# Reading a Helical Binder's Grip on a Mor Activator Domain, One Mutation at a Time

Our target is the Mor transcription activator domain-containing protein, and here is the stretch we work with: METMIFKTPCQTERETRDLAIYNEYNALIAVEGQSKTLVTEHLMKKYNIHSAGTIYLIRRRVEKKLEAQKGGINGTK

Against it sits a 90-residue minibinder, and this is the sequence we start from: SNLTPQDRRVLRYIARLLRLAIRLIRKKTRQLKASKKGKKAKELAEEIQAIIFLAKDLIKLARELIAGKKSASEVESIANETEADLKEFE

Modelled complex:
């Protein structure tokens, strides 16, 4: 039986936002010739995020979570 | 153009966060130099880049406070979020 992770309403809202940002970023940069800088600035404005560094952190956090779910590999390296 | 005591306190807080960011960049740069090429080195370089973005945004916040474009409490709120982000790298 897996351990349940309890989340506050604030954590759930943030995780939903973070996943949306990740998905939107990837969809927007898939357009040929699209600027990563402009996409980042667009998402900052849309989600009221004050730093490009925070966008980067959000993307990396979601990527690591999805990678862990997909692979499930511990100790391989 | 006149900085209130609250403005000055918030600017000192931002200065402290910039020193944290610089310390983290220096630490991770040493780790990167000691690492072999590969996945770990790439991760360290990307972390350094993210911390640099956060530091640049702290500088921008300080400029906006001095210019009167944002209030001290608005800047402090954003700086608190930036502090949380920086601490993910400790």
């Amino acid at each position: 039986m897996e351990t349940m992770i309890f989340k506050t309403p604030c954590q759930t809202e943030r995780e939903t936002r973070d996943l949306a940002i990740y998905n939107e970023y990837n969809a927007l940069i898939a357009v040929e010739g699209q600027s990563k800088t402009l996409v980042t600035e667009h998402l900052m404005k849309k989600y009221n995020i004050h730093s490009a560094g925070t966008i980067y952190l959000i993307r990396r956090r979601v990527e690591k979570k999805l990678e862990a779910q997909k692979g499930g590999i511990n100790g391989t390296k | 153009s006149n900085l209130t005591p609250q403005d000055r306190r918030v600017l000192r807080y931002i200065a402290r966060l910039l020193r944290l960011a610089i310390r983290l960049i220096r630490k991770k740069t040493r780790q990167l130099k000691a690492s072999k090429k590969g996945k770990k080195a790439k991760e360290l370089a990307e972390e350094i880049q993210a911390i640099i973005f956060l530091a640049k945004d702290l500088i921008k916040l300080a400029r906006e406070l001095i210019a009167g474009k944002k209030s001290a409490s608005e800047v402090e709120s954003i700086a608190n979020e930036t502090e949380a982000d920086l601490k993910e790298f400790e």

Let's look at the site. The target offers a loop, H50 and S51, running into helical residues A52, G53, T54, Y56, L57, R60 and R61. So we have a polar loop, a small patch at A52 and G53, a greasy, aromatic stretch at Y56 and L57, and positive charge at the arginines.

The binder answers with its second and third helices. On helix 2, E46 and A50 pack on the target's Y56, and E46 also forms a salt bridge with R60. F53 and L54 cover the small patch, while D57 hydrogen-bonds at S51 and A52. On helix 3, I78 meets H50, D85 hydrogen-bonds to T54 and packs on L57, E88 pairs with R61, and F89 packs on L57.

One caution: the structures and the binding changes I describe all come out of a computational model, and none is an observation.

## 1. E43W

We begin on helix 2 of the binder, where E43 only grazes the target's R60. The mutation swaps a small acid for a large aromatic. The change is E43W, and its predicted effect on the binder's hold is a looser one, so the parent sequence stays. The model finds no clear placement for W43. A likely reason is the loss of negative charge near an arginine.

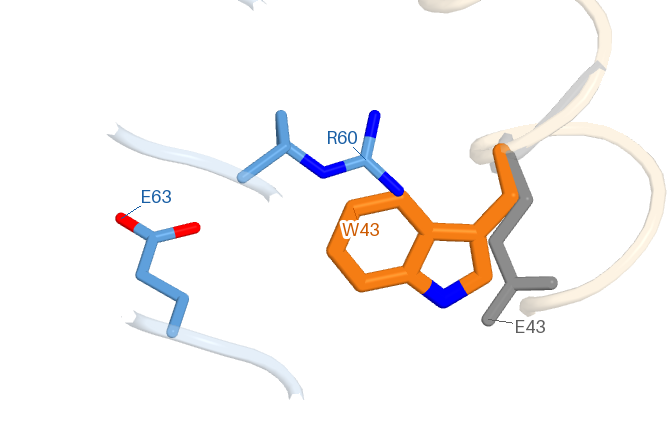
Close-up of E43W laid onto the earlier design's pose, with the old side chain gray, the new one orange, and target residues R60 and E63 blue. In every panel, a dashed line is a polar contact in that particular model; the text follows the consensus of the predictions, so the two can differ.

## 2. A50G

A50 sits mid-helix 2 and packs its small methyl group on the target's Y56. Glycine removes that methyl. So here's the deal with the A50G mutant: it is predicted to bind the target worse, and the parent sequence is kept. G50 has no well-defined contact in the model, perhaps because there is no side chain left to meet the tyrosine.

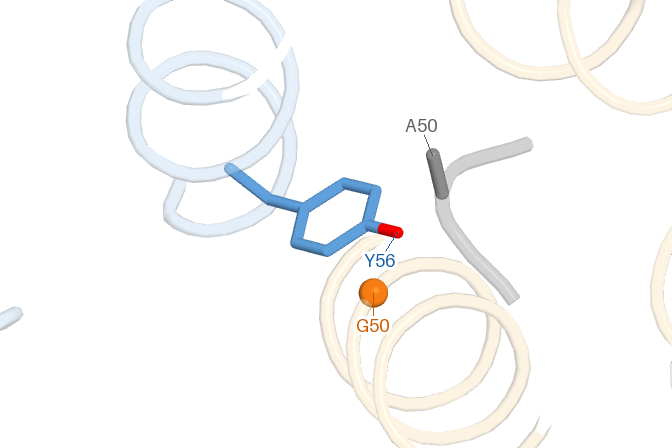
Close-up of A50G, with the target's Y56 drawn.

## 3. D85L + F89W

Now helix 3, with two mutations at once. D85 hydrogen-bonds to the target's T54 and packs on its L57; F89 packs on L57 too. Computed against the parent sequence, D85L + F89W comes out strongly negative for binding, and we don't carry it forward. Neither new side chain settles into a reliable position. Leucine cannot make the aspartate's hydrogen bond, which may contribute, but the pair can't tell us how the blame divides.

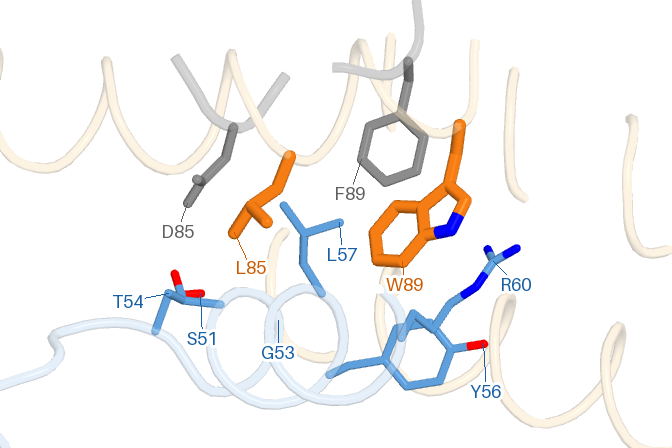
Close-up of D85L and F89W, with target residues S51, G53, T54, Y56, L57 and R60 drawn.

## 4. D57I + E88D

This mutant touches both helices. D57 hydrogen-bonds to the target's S51 and to the backbone of A52, and E88 holds a salt bridge with R61. Carrying D57I + E88D, the complex is predicted to be far less stable than the parent sequence's, which therefore remains our reference. The model can't place I57 or D88 with confidence. Isoleucine gives up the polar contacts and aspartate is a shorter acid; either could matter, and the test doesn't separate them.

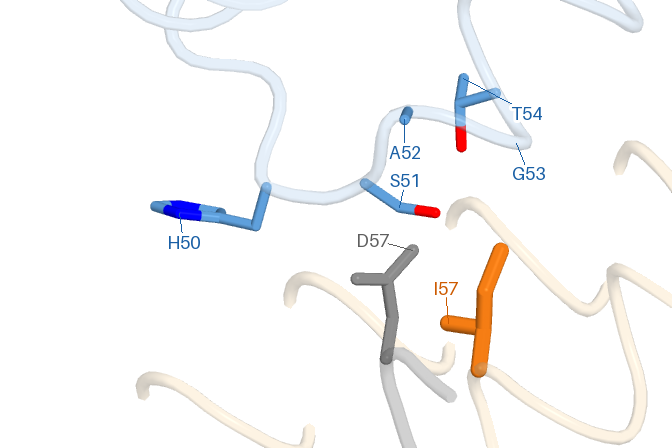
Close-up of D57I, with target residues H50, S51, A52, G53 and T54 drawn.

## 5. L54N

L54, on helix 2, packs on the target's G53. Asparagine is similar in size but polar. For the L54N mutant, predicted affinity for the target falls relative to the parent sequence, which we keep. N54 shows no dependable contact. My inference is that a greasy side chain suits this spot better than a polar one.

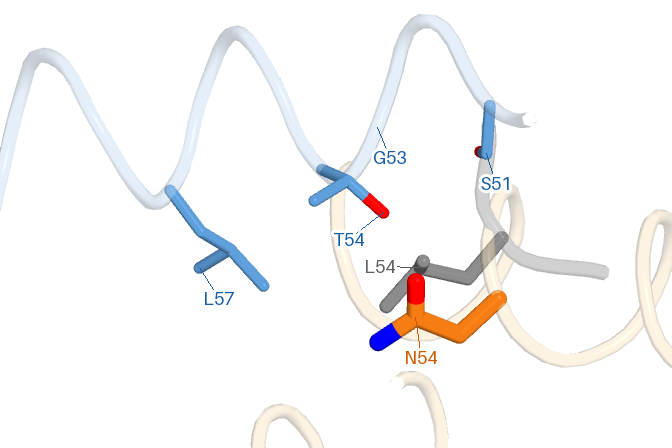
Close-up of L54N, with target residues S51, G53, T54 and L57 drawn.

## 6. E46D + E88Q

Here are two acids facing two arginines. E46 packs on the target's Y56 and pairs with R60; E88 pairs with R61. The first mutation shortens the acid, the second removes its charge. When you put E46D + E88Q into the binder, predicted affinity for the target falls, and the parent sequence stands. Neither replacement takes up a clear pose. Glutamine can't form a salt bridge, a plausible part of the loss, though the share owed to E46D stays unknown.

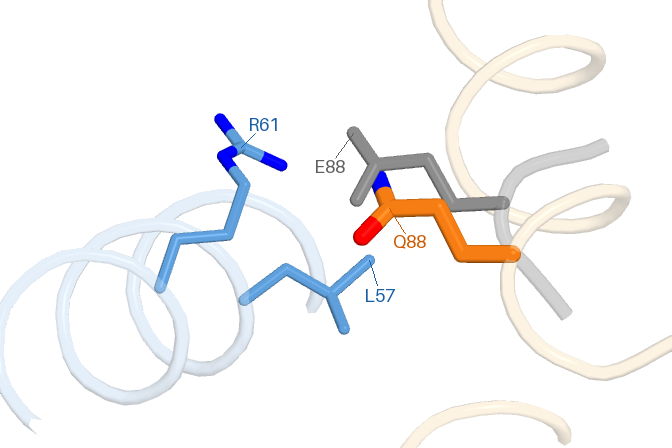
Close-up of E88Q, with target residues L57 and R61 drawn.

## 7. E46A + E47N

E46 comes up again, with its neighbor. E46 has the Y56 packing and the R60 salt bridge; E47 just brushes the target's K64. The change is E46A + E47N, and the binder's hold on the target is predicted to be looser. The parent sequence carries on. The model commits to no contacts for A46 or N47. Two negative charges vanish beside a basic stretch, which probably hurts, but we can't rank the two.

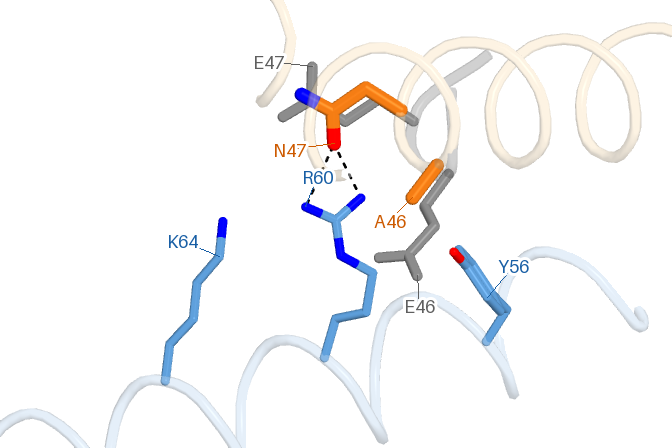
Close-up of E46A and E47N, with target residues Y56, R60 and K64 drawn.

## 8. A50I

Back to A50, the alanine against the target's Y56. This time the side chain grows instead of shrinking. So what about the A50I mutant? It is predicted to bind the target worse, and the parent sequence is retained. I50 has no settled position. Since glycine is also predicted to lose ground here, alanine's size may simply be what fits.

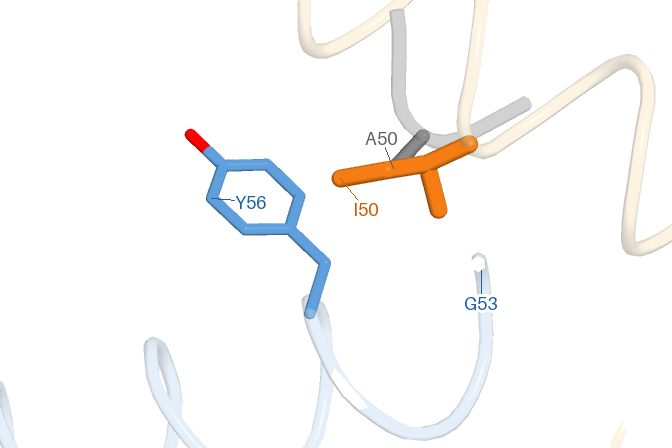
Close-up of A50I, with target residues G53 and Y56 drawn.

## 9. E47L

Now E47 alone, the glutamate grazing the target's K64. Leucine trades charge for grease. Computed against the parent sequence, E47L is negative for binding, so it isn't adopted. L47 finds no firm contact in the model. Losing an acid near a lysine is one possible reason.

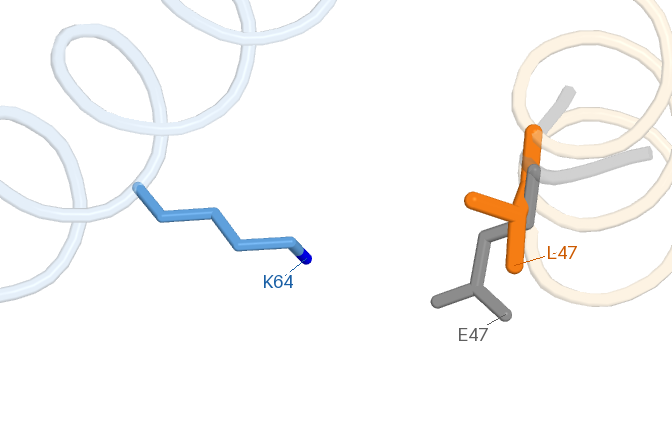
Close-up of E47L, with the target's K64 drawn.

## 10. D85H

D85 returns by itself, with its hydrogen bond to the target's T54 and its packing on L57. Histidine is bulkier and lacks the negative charge. Carrying D85H, the complex is predicted to be less stable than the parent sequence's, and we stay where we are. H85 has no trustworthy placement. The missing acid is a reasonable suspect.

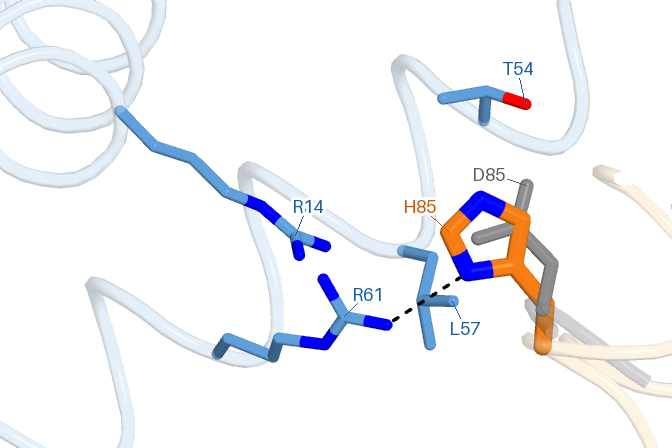
Close-up of D85H, with target residues R14, T54, L57 and R61 drawn.

## 11. E81H + D85Y

Two helix 3 acids change together. E81 lightly touches the target's H50, and D85 has the T54 and L57 contacts we know. For the E81H + D85Y mutant, predicted affinity falls a long way below the parent sequence's, so the parent sequence survives. Both new side chains are left without a convincing pose. Again acids give way to larger aromatic rings, which may be the trouble, but the two effects are tangled.

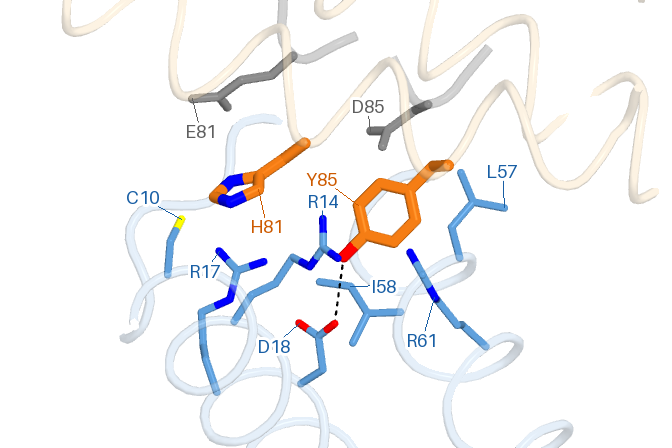
Close-up of E81H and D85Y, with target residues C10, R14, R17, D18, L57, I58 and R61 drawn.

## 12. E43I + E47H

On helix 2, E43 skims the target's R60 and E47 skims K64. When you put E43I + E47H into the binder, affinity for the target is predicted to fall sharply, and the parent sequence holds its place. Neither I43 nor H47 lands in a definite position. Both mutations take an acid away from a basic residue, a likely cost whose split we can't see.

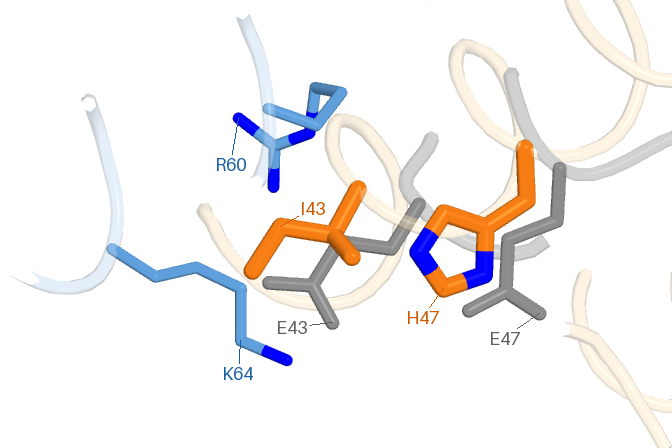
Close-up of E43I and E47H, with target residues R60 and K64 drawn.

## 13. D85E

One more at D85, and here the acid stays but gains length. The change is D85E, and the predicted hold on the target is neither tighter nor looser. It isn't carried forward. E85 keeps the hydrogen bond to the target's T54 and packs on both T54 and L57. Retaining the charge seems to be what matters.

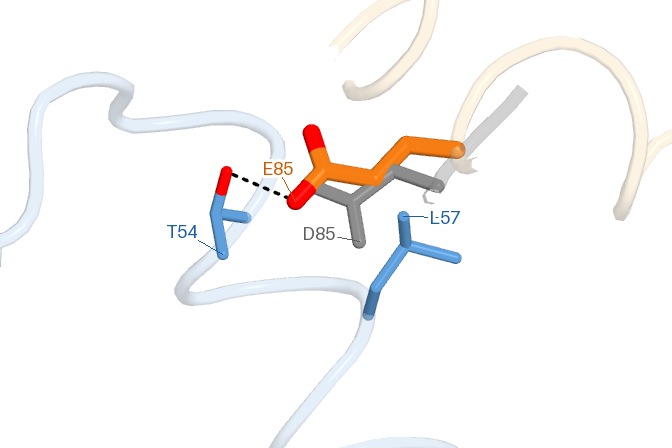
Close-up of D85E, with target residues T54 and L57 drawn.

## 14. T4S + F53N

T4 lies in a binder loop with no steady contact to the target. F53, on helix 2, packs on A52 and G53. So here's the deal with the T4S + F53N mutant: it is predicted to bind the target better, and it becomes the new parent sequence. S4 still touches nothing. N53 packs on A52 alone, while D85 adds packing on T54. A smaller, polar residue may suit this patch, but contacts alone don't explain the gain, and the mutations arrive together.

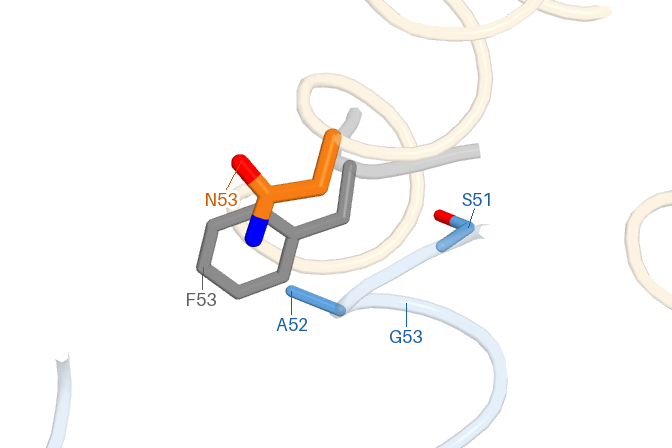
Close-up of F53N, with target residues S51, A52 and G53 drawn.

## 15. D57L

In this parent sequence, D57 hydrogen-bonds to the target's S51 and packs on it. Leucine gives up that bond for a greasy side chain. Computed against the parent sequence, D57L is strongly positive for binding, so it is carried forward. The binder's L57 packs on H50 and S51, and the backbone of N53 gains a hydrogen bond to S51, though E43 loses a salt bridge with R60. The added nonpolar packing probably outweighs what is lost.

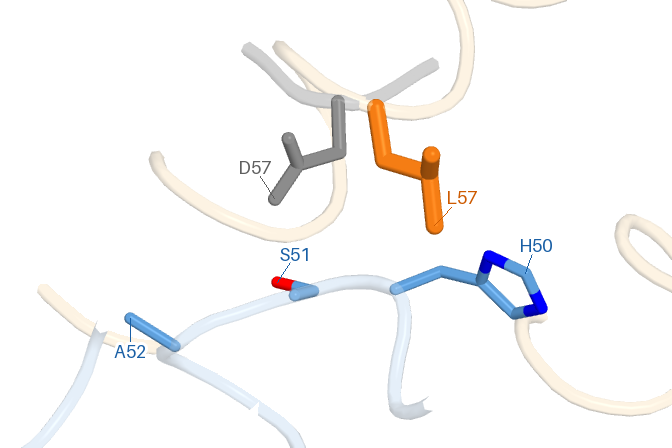
Close-up of D57L, with target residues H50, S51 and A52 drawn.

## 16. E47M

E47 is now better engaged: it packs on the target's Y56 and pairs with R60. Methionine is of similar length but uncharged. Carrying E47M, the complex is predicted to be as stable as the parent sequence's, and the parent sequence is kept. M47 still packs on Y56, and E43 picks up a salt bridge with R60, which may make up for the lost one.

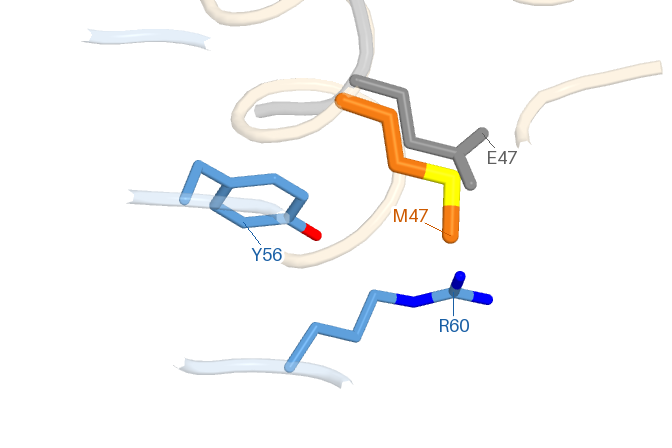
Close-up of E47M, with target residues Y56 and R60 drawn.

## 17. E64D

E64 sits on helix 2, away from any steady target contact. For the E64D mutant, predicted affinity stays level with the parent sequence, which we keep. D64 reaches nothing on the target either, so a quiet result is no surprise.

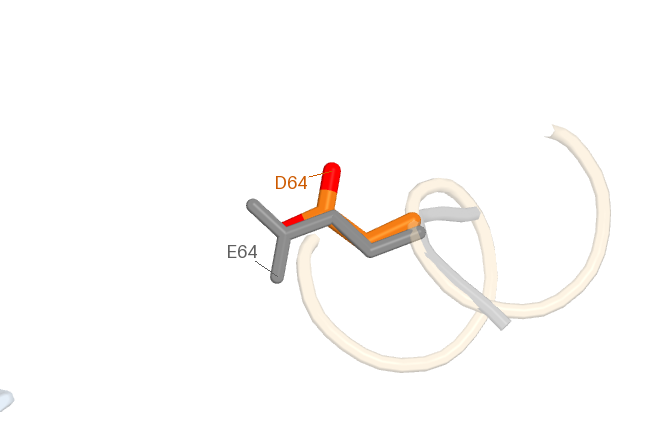
Close-up of E64D, where no target residue is close enough to be drawn.

## 18. E46F + E47V

Both neighbors change again. E46 packs on the target's Y56; E47 does too, and pairs with R60. When you put E46F + E47V into the binder, affinity for the target is predicted to drop heavily, and the parent sequence remains. F46 and V47 both still pack on Y56, but the R60 salt bridge is gone and N53 no longer packs on A52. Greasy contact with the tyrosine apparently isn't enough without the acids.

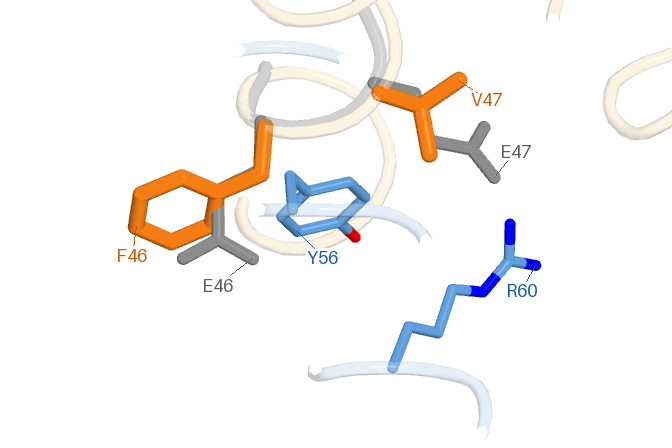
Close-up of E46F and E47V, with target residues Y56 and R60 drawn.

## 19. E81T

Finally E81 alone, lightly touching the target's H50 from helix 3. The change is E81T, and the predicted hold is neither tighter nor looser, so it isn't adopted. T81 has no steady contact, which fits a position that contributes little.

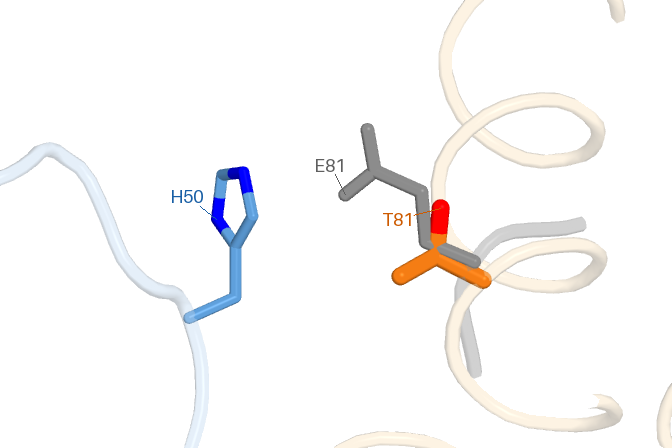
Close-up of E81T, with the target's H50 drawn.

## Where we end up

The best design is the starting sequence plus T4S, F53N and D57L, with predicted binding far better than the start: SNLSPQDRRVLRYIARLLRLAIRLIRKKTRQLKASKKGKKAKELAEEIQAIINLAKLLIKLARELIAGKKSASEVESIANETEADLKEFE

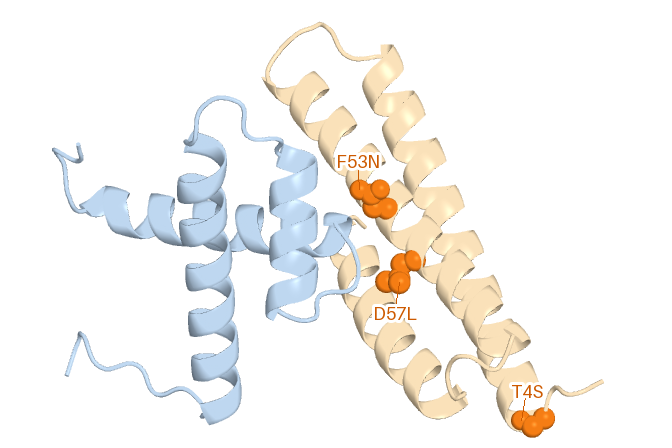
The whole final complex, target pale blue and binder pale orange, with the side chains that differ from the start shown as orange spheres.

## What this target wants

The predictions favor a binder that matches each part of the site in kind. Against the loop at H50 and S51, they favor a leucine at position 57; isoleucine appears only beside E88D in an earlier background, so it isn't ruled out. Position 54 wants a nonpolar side chain over G53, and position 50 wants alanine against Y56, since both smaller and larger fare worse. Asparagine at 53 looks favorable, with the caveat that it arrives with T4S.

Position 85 wants an acid near T54 and L57: aspartate and glutamate are predicted equal, and histidine loses. Near the arginines, keep negative charge on helix 2. E43W and E47L each cost affinity in the starting background, yet E47M is tolerated later, so position 47 depends on its surroundings. E46 and E88 look worth keeping for their contacts with Y56 and R61, but they change only in pairs, so that advice is softer, as it is for F89.

What to avoid, then, is stripping acids from the arginine-facing side, or putting bulk at position 50. Positions 64 and 81 look free to vary, at least for the mild single changes E64D and E81T.